Scientist: The target is a GLPGLI family protein from Flavobacterium: MRKILLLMIMVSNFVFSQNKDYYTLEKKGNKYPKIVRYVFLNNGDKIIQDRNIIFFNIKNQRFKYIKNYHKTDTCSFSSLKKIKIITIDQLIKDEYKEHLKRTKENNLKIPAPLNHYNSKVFIIEKVSSEKIIKYEVEWIYSID

The starting minibinder is: MRPTLEELIRRARELGSEEARQLIAYMRQVKRAGYLDQSPELQRFFLEMFAEQIERLAEEARAR

Structure prediction before any mutation:
């Protein structure tokens, strides 16, 4: 009789845990470190909303820089030889693959939302033949 | 001719399995993020991947 009661309690807890798998991943937050990724602005748009906010639009993706919250680094163009710069399409593929990997590793029945949180993105702006600016940015998930 | 995302969602829904429902959730997230409108290559990447997974799930259902 006592063993049957303990089994029923364990089964009930297991069922409730499965129903919360999606939210458990969100509450765990930054379980995985962000992967640093560099993307050239190139033909994208730089939109200054006010003195403190810059939006970068590259194809259908949007990135936000906030002065005094996000970091910038002004350096020589030659410094790019030491970093891997990827395309916007490759950024999307890499983020999606990492999202699937982490979803599978956590045994989630429903995928965590695509909120771009596996990537730490820097946008690179060429300001002259010799100088670039690297902007730490927030990669915005929803454009709606 | 490659099927549209909406056609793939309908095919997955007809399978009725939990794996098919998970795949539908992925397909909807990809649409919401605008990934299918980035480039023809990226659109092909996602649509082909989803179509392959739907075919695999359909074959598994028939083998039961």
């Amino acid at each position: 009789m006592r063993k049957i009661l303990l089994l029923m309690i364990m089964v009930s807890n297991f069922v409730f845990s499965q129903n919360k798998d999606y939210y458990t991943l969100e509450k765990k937050g930054n379980k995985y470190p962000k992967i640093v990724r560099y993307v050239f602005l190139n033909n994208g748009d730089k939109i200054i909303q006010d003195r403190n906010i810059i939006f970068f639009n590259i194809k259908n993706q949007r990135f936000k820089y906030i002065k005094n919250y996000h970091k910038t680094d002004t350096c020589s163009f030659s410094s790019l030889k030491k970093i891997k710069i990827i395309t916007i399409d490759q950024l999307i593929k890499d983020e999606y693959k990492e999202h699937l990997k982490r979803t599978k590793e956590n045994n989630l029945k429903i995928p965590a939302p695509l909120n771009h949180y596996n990537s730490k993105v820097f946008i690179i702006e060429k300001v002259s033949s010799e100088k670039i600016i690297k902007y730490e940015v927030e990669w915005i998930y929803s454009i709606d | 001719m490659r099927p549209t995302l909406e056609e793939l969602i309908r095919r997955a829904r007809e399978l009725g399995s939990e794996e098919a429902r998970q795949l539908i959730a992925y397909m909807r997230q990809v649409k919401r993020a605008g990934y299918l409108d980035q480039s023809p290559e990226l659109q092909r990447f996602f649509l082909e991947m989803f179509a392959e997974q739907i075919e695999r799930l359909a074959e598994e259902a028939r083998a039961r």

Colleague: Every structure and binding outcome here is computed, not measured.

Scientist: Tell me if changing the binder's tyrosine 35 to histidine compromises binding.

Colleague: It doesn't; predicted binding strengthens. In this loop, tyrosine hydrogen-bonds to target His116 and touches Gln61, Ile92 and Leu114. Histidine stays against Ile92 and hydrogen-bonds to target Gln61, Tyr96 and Tyr117, so its smaller ring, with two nitrogens, may suit these polar neighbours better. This design becomes the parent.

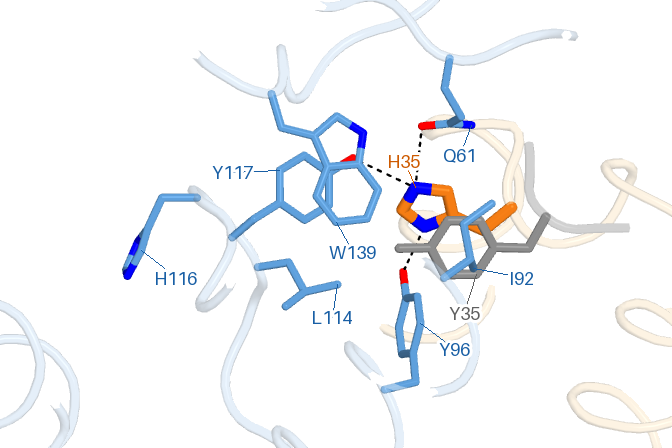
Tyrosine 35 to histidine, with the old side chain gray, the new one orange and target residues including Gln61, Tyr96 and Tyr117 blue. Each close-up shows one of several predicted models, with close polar atoms joined by dashes; the text goes by what most predictions agree on, which may be fewer bonds.

Scientist: Does alanine 33 to arginine, in helix 2, make a weaker or stronger partner?

Colleague: Stronger, the prediction suggests. Alanine touches target Tyr141 and bonds through its backbone to Gln61. Arginine keeps the Tyr141 contact and reaches target Leu114, hydrogen-bonding to its backbone. Its length and polar tip probably help, and the replacement is carried forward.

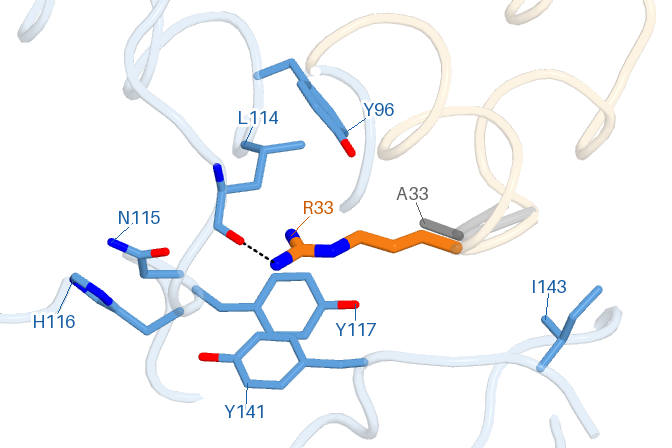
Alanine 33 to arginine, with target Leu114, His116, Tyr117 and Tyr141.

Scientist: Does glutamine 29 to methionine weaken the interaction?

Colleague: Yes, the modelled interaction weakens. From helix 2, glutamine hydrogen-bonds to the backbone of target Leu114, whereas methionine lies against target Tyr96 and Pro113. The site seems to prefer a polar group that can hydrogen-bond, and the parent keeps glutamine.

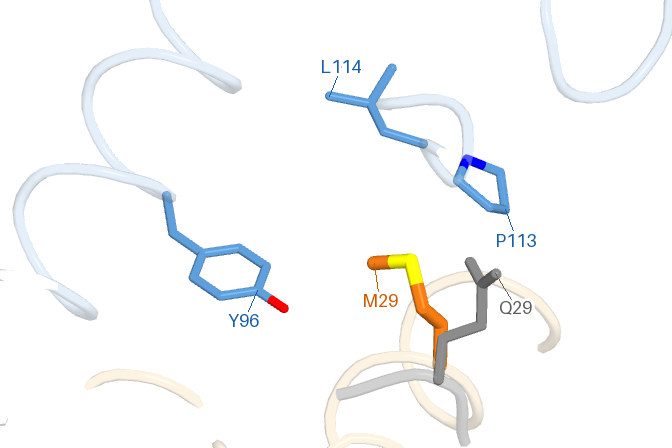
Glutamine 29 to methionine, with target Tyr96, Pro113 and Leu114.

Scientist: With methionine 49 to histidine, in helix 3, does the design bind more tightly or more loosely than the parent?

Colleague: Neither; it is expected to bind about as well. Methionine touches target Leu100, while histidine meets target Tyr96 and hydrogen-bonds to it. That looks like an even trade, and the parent is unchanged.

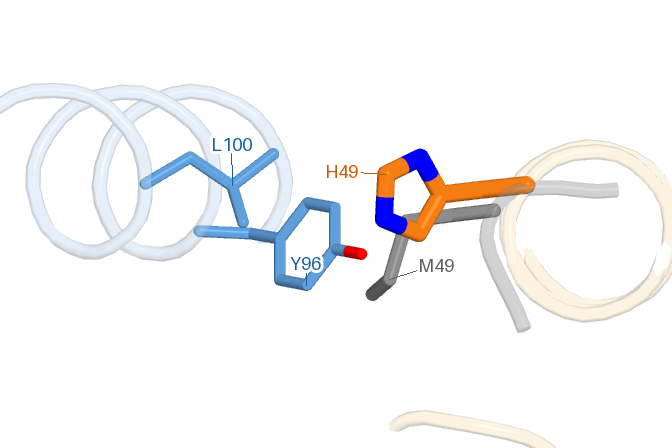
Methionine 49 to histidine, with target Tyr96 and Leu100.

Scientist: Predict the consequence of arginine 32 to histidine for target engagement.

Colleague: Probably no change in computed engagement. This helix 2 arginine only grazes target Ser142 and Ile143, and histidine just brushes Ser142, so neither seems to contribute much. Arginine stays.

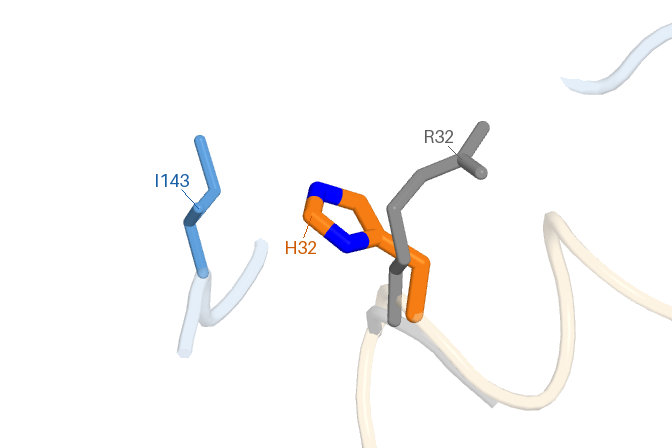
Arginine 32 to histidine, with target Ile143.

Scientist: Is methionine 49 to histidine together with arginine 56 to methionine predicted to strengthen or weaken binding?

Colleague: Predicted to strengthen it. Binder His49 again trades target Leu100 for Tyr96. Further along helix 3, Met56 gives up arginine's hydrogen bond to the backbone of target Lys109 and makes little contact. Meanwhile, binder Gln22 gains contacts with target Ile110 and Ala112, and binder Ala25 with target Pro113.

Since His49 alone changes little, Met56 appears to make the difference, by itself or with His49, perhaps by letting helix 2 settle against that target loop. Both replacements enter the parent.

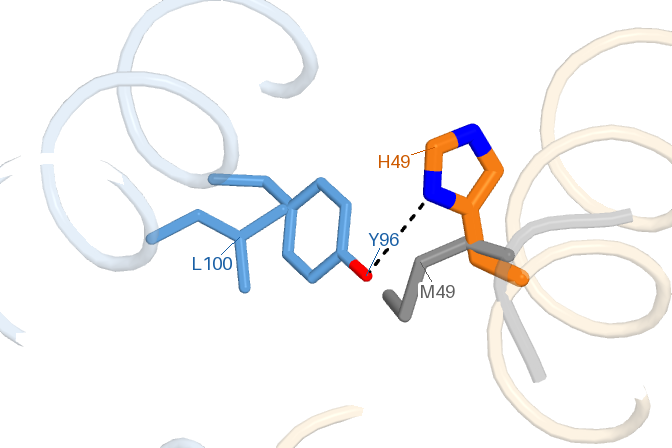
Methionine 49 to histidine in the paired design, with target Tyr96 and Leu100.

Scientist: Tell me if aspartate 37 to serine compromises binding.

Colleague: No, predicted binding is intact. The loop aspartate hardly reaches target Asn60, whereas serine hydrogen-bonds to it through both backbone and side chain. Losses elsewhere, including binder His35's bond to target Gln61, may offset the gain. The parent keeps aspartate.

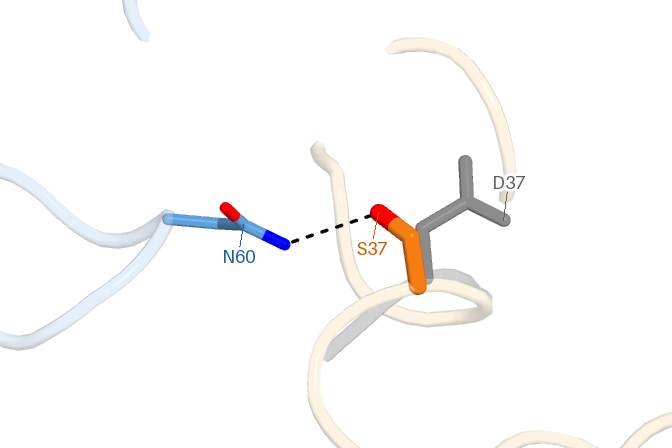
Aspartate 37 to serine, with target Asn60.

Scientist: Is a design with glutamine 22 to asparagine and phenylalanine 46 to leucine a weaker or stronger partner?

Colleague: Much weaker, by the prediction. In helix 2, the shorter asparagine loses glutamine's hydrogen bond to the backbone of target Ile110 and its contact with Ala112. In helix 3, phenylalanine spans target Ile92 and Tyr96, while leucine reaches only Tyr96. This design cannot separate the two effects, and neither replacement is kept.

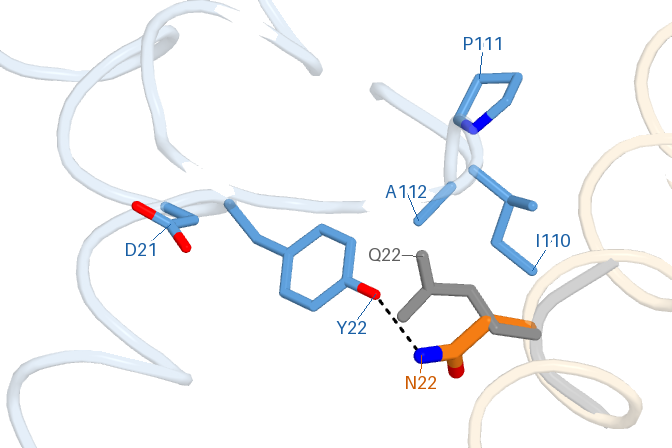
Glutamine 22 to asparagine, with target Ile110, Pro111 and Ala112.

Scientist: Does phenylalanine 45 to asparagine weaken the interaction?

Colleague: Yes, the computed interaction weakens greatly. The helix 3 ring rests against target Lys93, Tyr96 and Lys97, while asparagine finds no lasting contact. Lysine stems and a tyrosine ring offer a nonpolar surface that a small amide probably cannot cover. Phenylalanine stays.

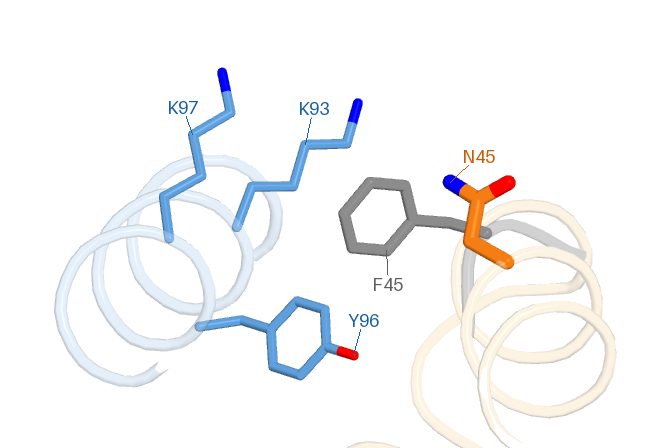
Phenylalanine 45 to asparagine, with target Lys93, Tyr96 and Lys97.

Scientist: With aspartate 37 to tyrosine and phenylalanine 46 to aspartate, is binding tighter or looser than the parent's?

Colleague: Far looser in the prediction, with no reliable placement of the binder, so the new contacts are unknown. Binder Asp37 only skims target Asn60, while Phe46 covers target Ile92 and Tyr96. A charge on that nonpolar patch is plausibly costly, but the bulky loop tyrosine could also matter. Both are dropped.

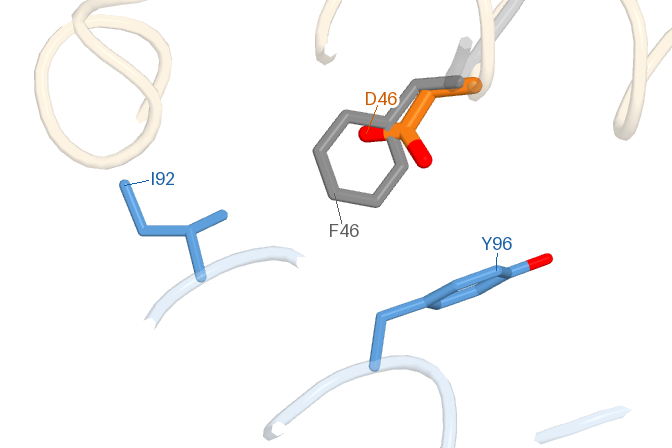
Phenylalanine 46 to aspartate, laid onto the parent's pose, with target Ile92 and Tyr96.

Scientist: Predict what tyrosine 26 to isoleucine does to target engagement.

Colleague: Expected engagement is about the same. The helix 2 tyrosine touches target Tyr96, His99, Pro111, Ala112 and Pro113, and isoleucine retains only Pro113. The contacts don't explain why that loss is tolerated. The parent keeps tyrosine.

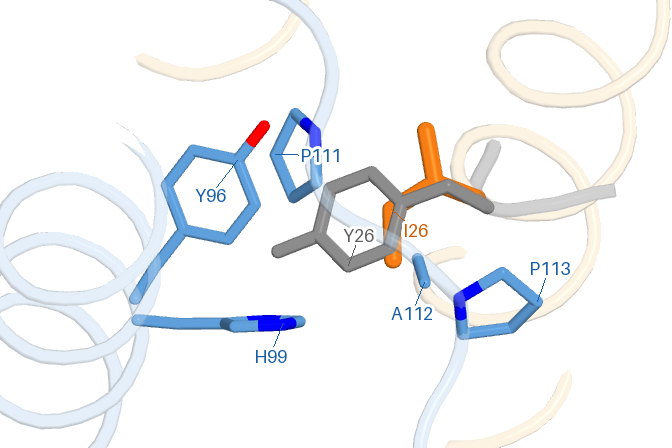
Tyrosine 26 to isoleucine, with target Tyr96, His99, Pro111, Ala112 and Pro113.

Scientist: Is glycine 34 to serine plus histidine 49 to valine predicted to strengthen or weaken binding?

Colleague: Predicted to weaken it sharply. The loop glycine's backbone bond to target Asn60 gives way to a serine contact with Ile92. Valine touches target Leu100 in place of histidine's bond to Tyr96, and binder Arg33 loses contacts too. The loop may need glycine's flexibility, but either replacement could be responsible. Neither is kept.

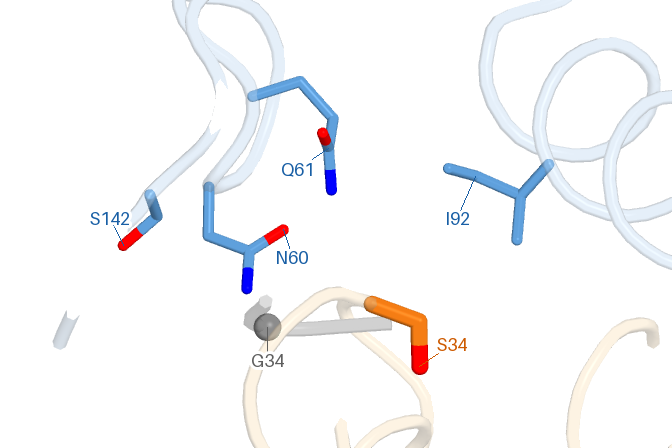
Glycine 34 to serine, with target Asn60, Gln61 and Ile92.

Scientist: Tell me if glutamate 19 to aspartate compromises binding.

Colleague: No, modelled binding holds. Either acid forms a salt bridge from helix 2 to target Lys109, and aspartate also touches Ile110. The shorter chain apparently does much the same job, and the parent stays as it is.

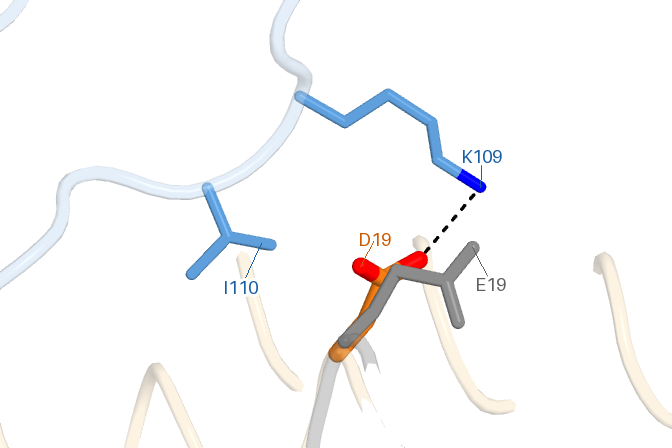
Glutamate 19 to aspartate, with target Lys109 and Ile110.

Scientist: Do glycine 34 to alanine and leucine 42 to phenylalanine make a weaker or stronger partner?

Colleague: A far weaker one is predicted, its position too uncertain for reading contacts. In the parent, Gly34 bonds to target Asn60, and Leu42 in helix 3 nestles against target Asp89, Ile92 and Lys93. Extra bulk at either site might spoil the fit. Both are discarded.

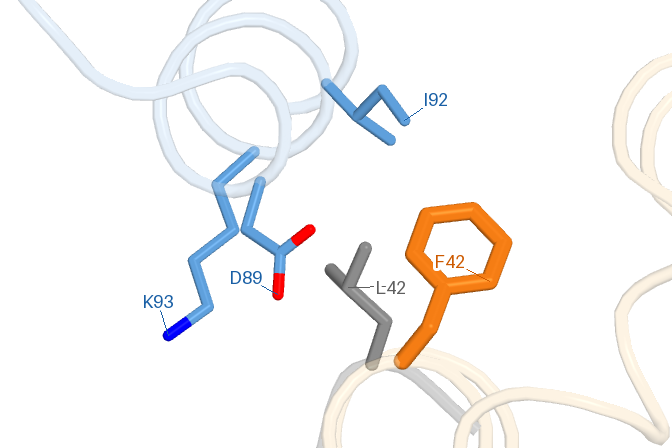
Leucine 42 to phenylalanine, laid onto the parent's pose, with target Asp89, Ile92 and Lys93.

Scientist: Does arginine 32 to glutamine weaken the interaction?

Colleague: No, the predicted interaction is essentially unaffected. Both residues merely brush target Ser142, and glutamine also grazes Asp144. As with histidine, this suggests a peripheral position. Arginine remains.

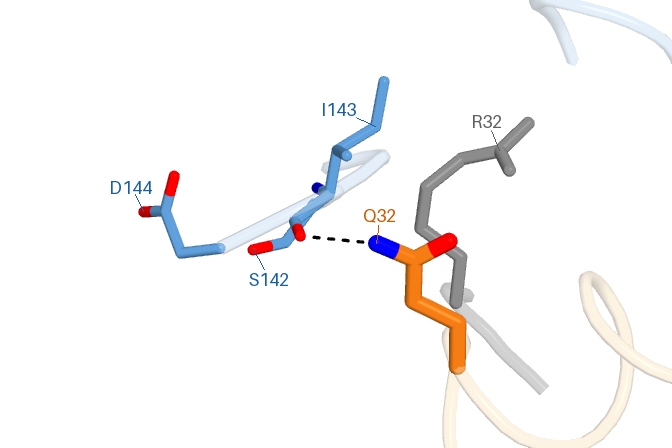
Arginine 32 to glutamine, with target Ser142, Ile143 and Asp144.

Scientist: Does glutamine 53 to isoleucine bind more tightly or more loosely than the parent?

Colleague: Neither; computed binding is similar. The helix 3 glutamine hydrogen-bonds to target Tyr96, whereas isoleucine only skirts Tyr96, Ile110 and Pro111. That bond seems dispensable, though the parent retains it.

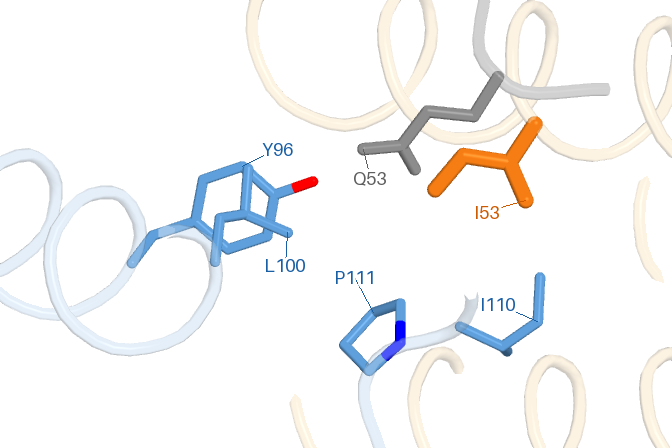
Glutamine 53 to isoleucine, with target Tyr96, Ile110 and Pro111.

Scientist: Predict the consequence of glutamine 29 to aspartate with glutamine 38 to threonine.

Colleague: Probably no change in modelled engagement. Binder Asp29 stays against target Pro113 and hydrogen-bonds to Tyr141 instead of the Leu114 backbone. In the binder's loop, Thr38 keeps glutamine's contacts with target Lys59 and Ile92 and adds a bond to Asn60. The new polar contacts may balance those lost. Neither replacement is adopted.

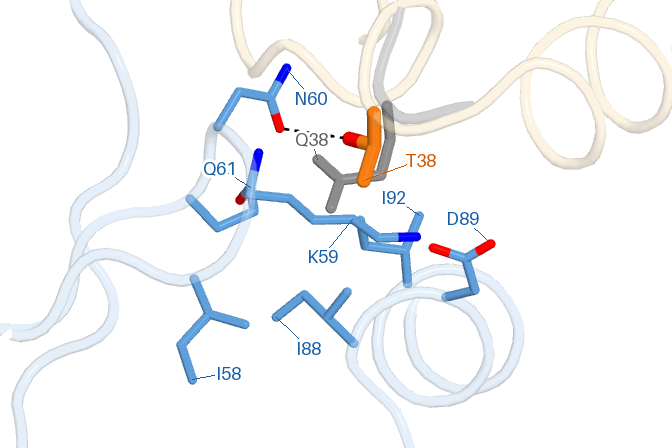
Glutamine 38 to threonine, with target Lys59, Asn60 and Ile92.

Scientist: Is glutamine 22 to asparagine with leucine 57 to methionine predicted to strengthen or weaken binding?

Colleague: Neither; predicted binding stays about the same, and the parent stands. Asparagine loses the bond to the backbone of target Ile110 but still touches Ala112. In helix 3, methionine meets Ile110 as leucine does. Since Asn22 is tolerated here, phenylalanine 46 to leucine is the likelier cause of the earlier pair's large loss, unless Met57 is compensating.

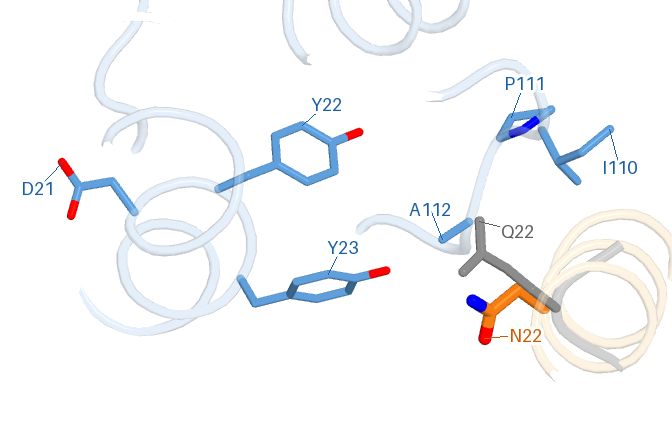
Glutamine 22 to asparagine in the design with Met57, with target Ile110, Pro111 and Ala112.

Scientist: Which design is best overall?

Colleague: The one combining tyrosine 35 to histidine, alanine 33 to arginine, methionine 49 to histidine and arginine 56 to methionine. Its predicted binding is far better than the starting design's, and its interface is modelled with confidence.

Its sequence is: MRPTLEELIRRARELGSEEARQLIAYMRQVKRRGHLDQSPELQRFFLEHFAEQIEMLAEEARAR

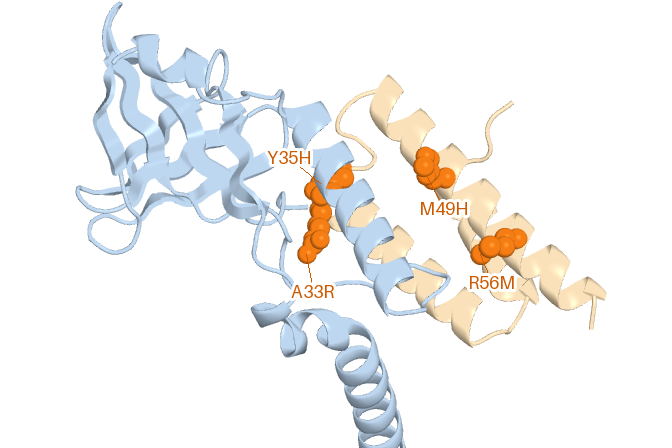
The whole final complex, with the target pale blue, the binder pale orange and side chains that differ from the start as orange spheres.

Scientist: What does this target want from a binder?

Colleague: The predictions favor a nonpolar face on helix 3 against the target helix bearing Ile92, Lys93, Tyr96 and Lys97. The evidence is clearest for binder Phe45, while support for Phe46 and Leu42 comes from contacts and paired replacements. Around the end of helix 2, they favor hydrogen-bonding side chains: a polar residue at 29, a long arginine at 33 reaching the target backbone at Leu114, and a compact histidine at 35 beside target Gln61 and Tyr117. They also favor Met56 alongside His49.

Binder positions 19, 26, 32, 37 and 53 each tolerate the single replacements tried, so a contact gained or lost need not change predicted binding. The predictions argue against a small polar residue at 45 or methionine at 29. Less certainly, because these changes come in pairs, they also discourage shrinking or charging Phe46, enlarging Leu42, putting valine at 49 or replacing Gly34.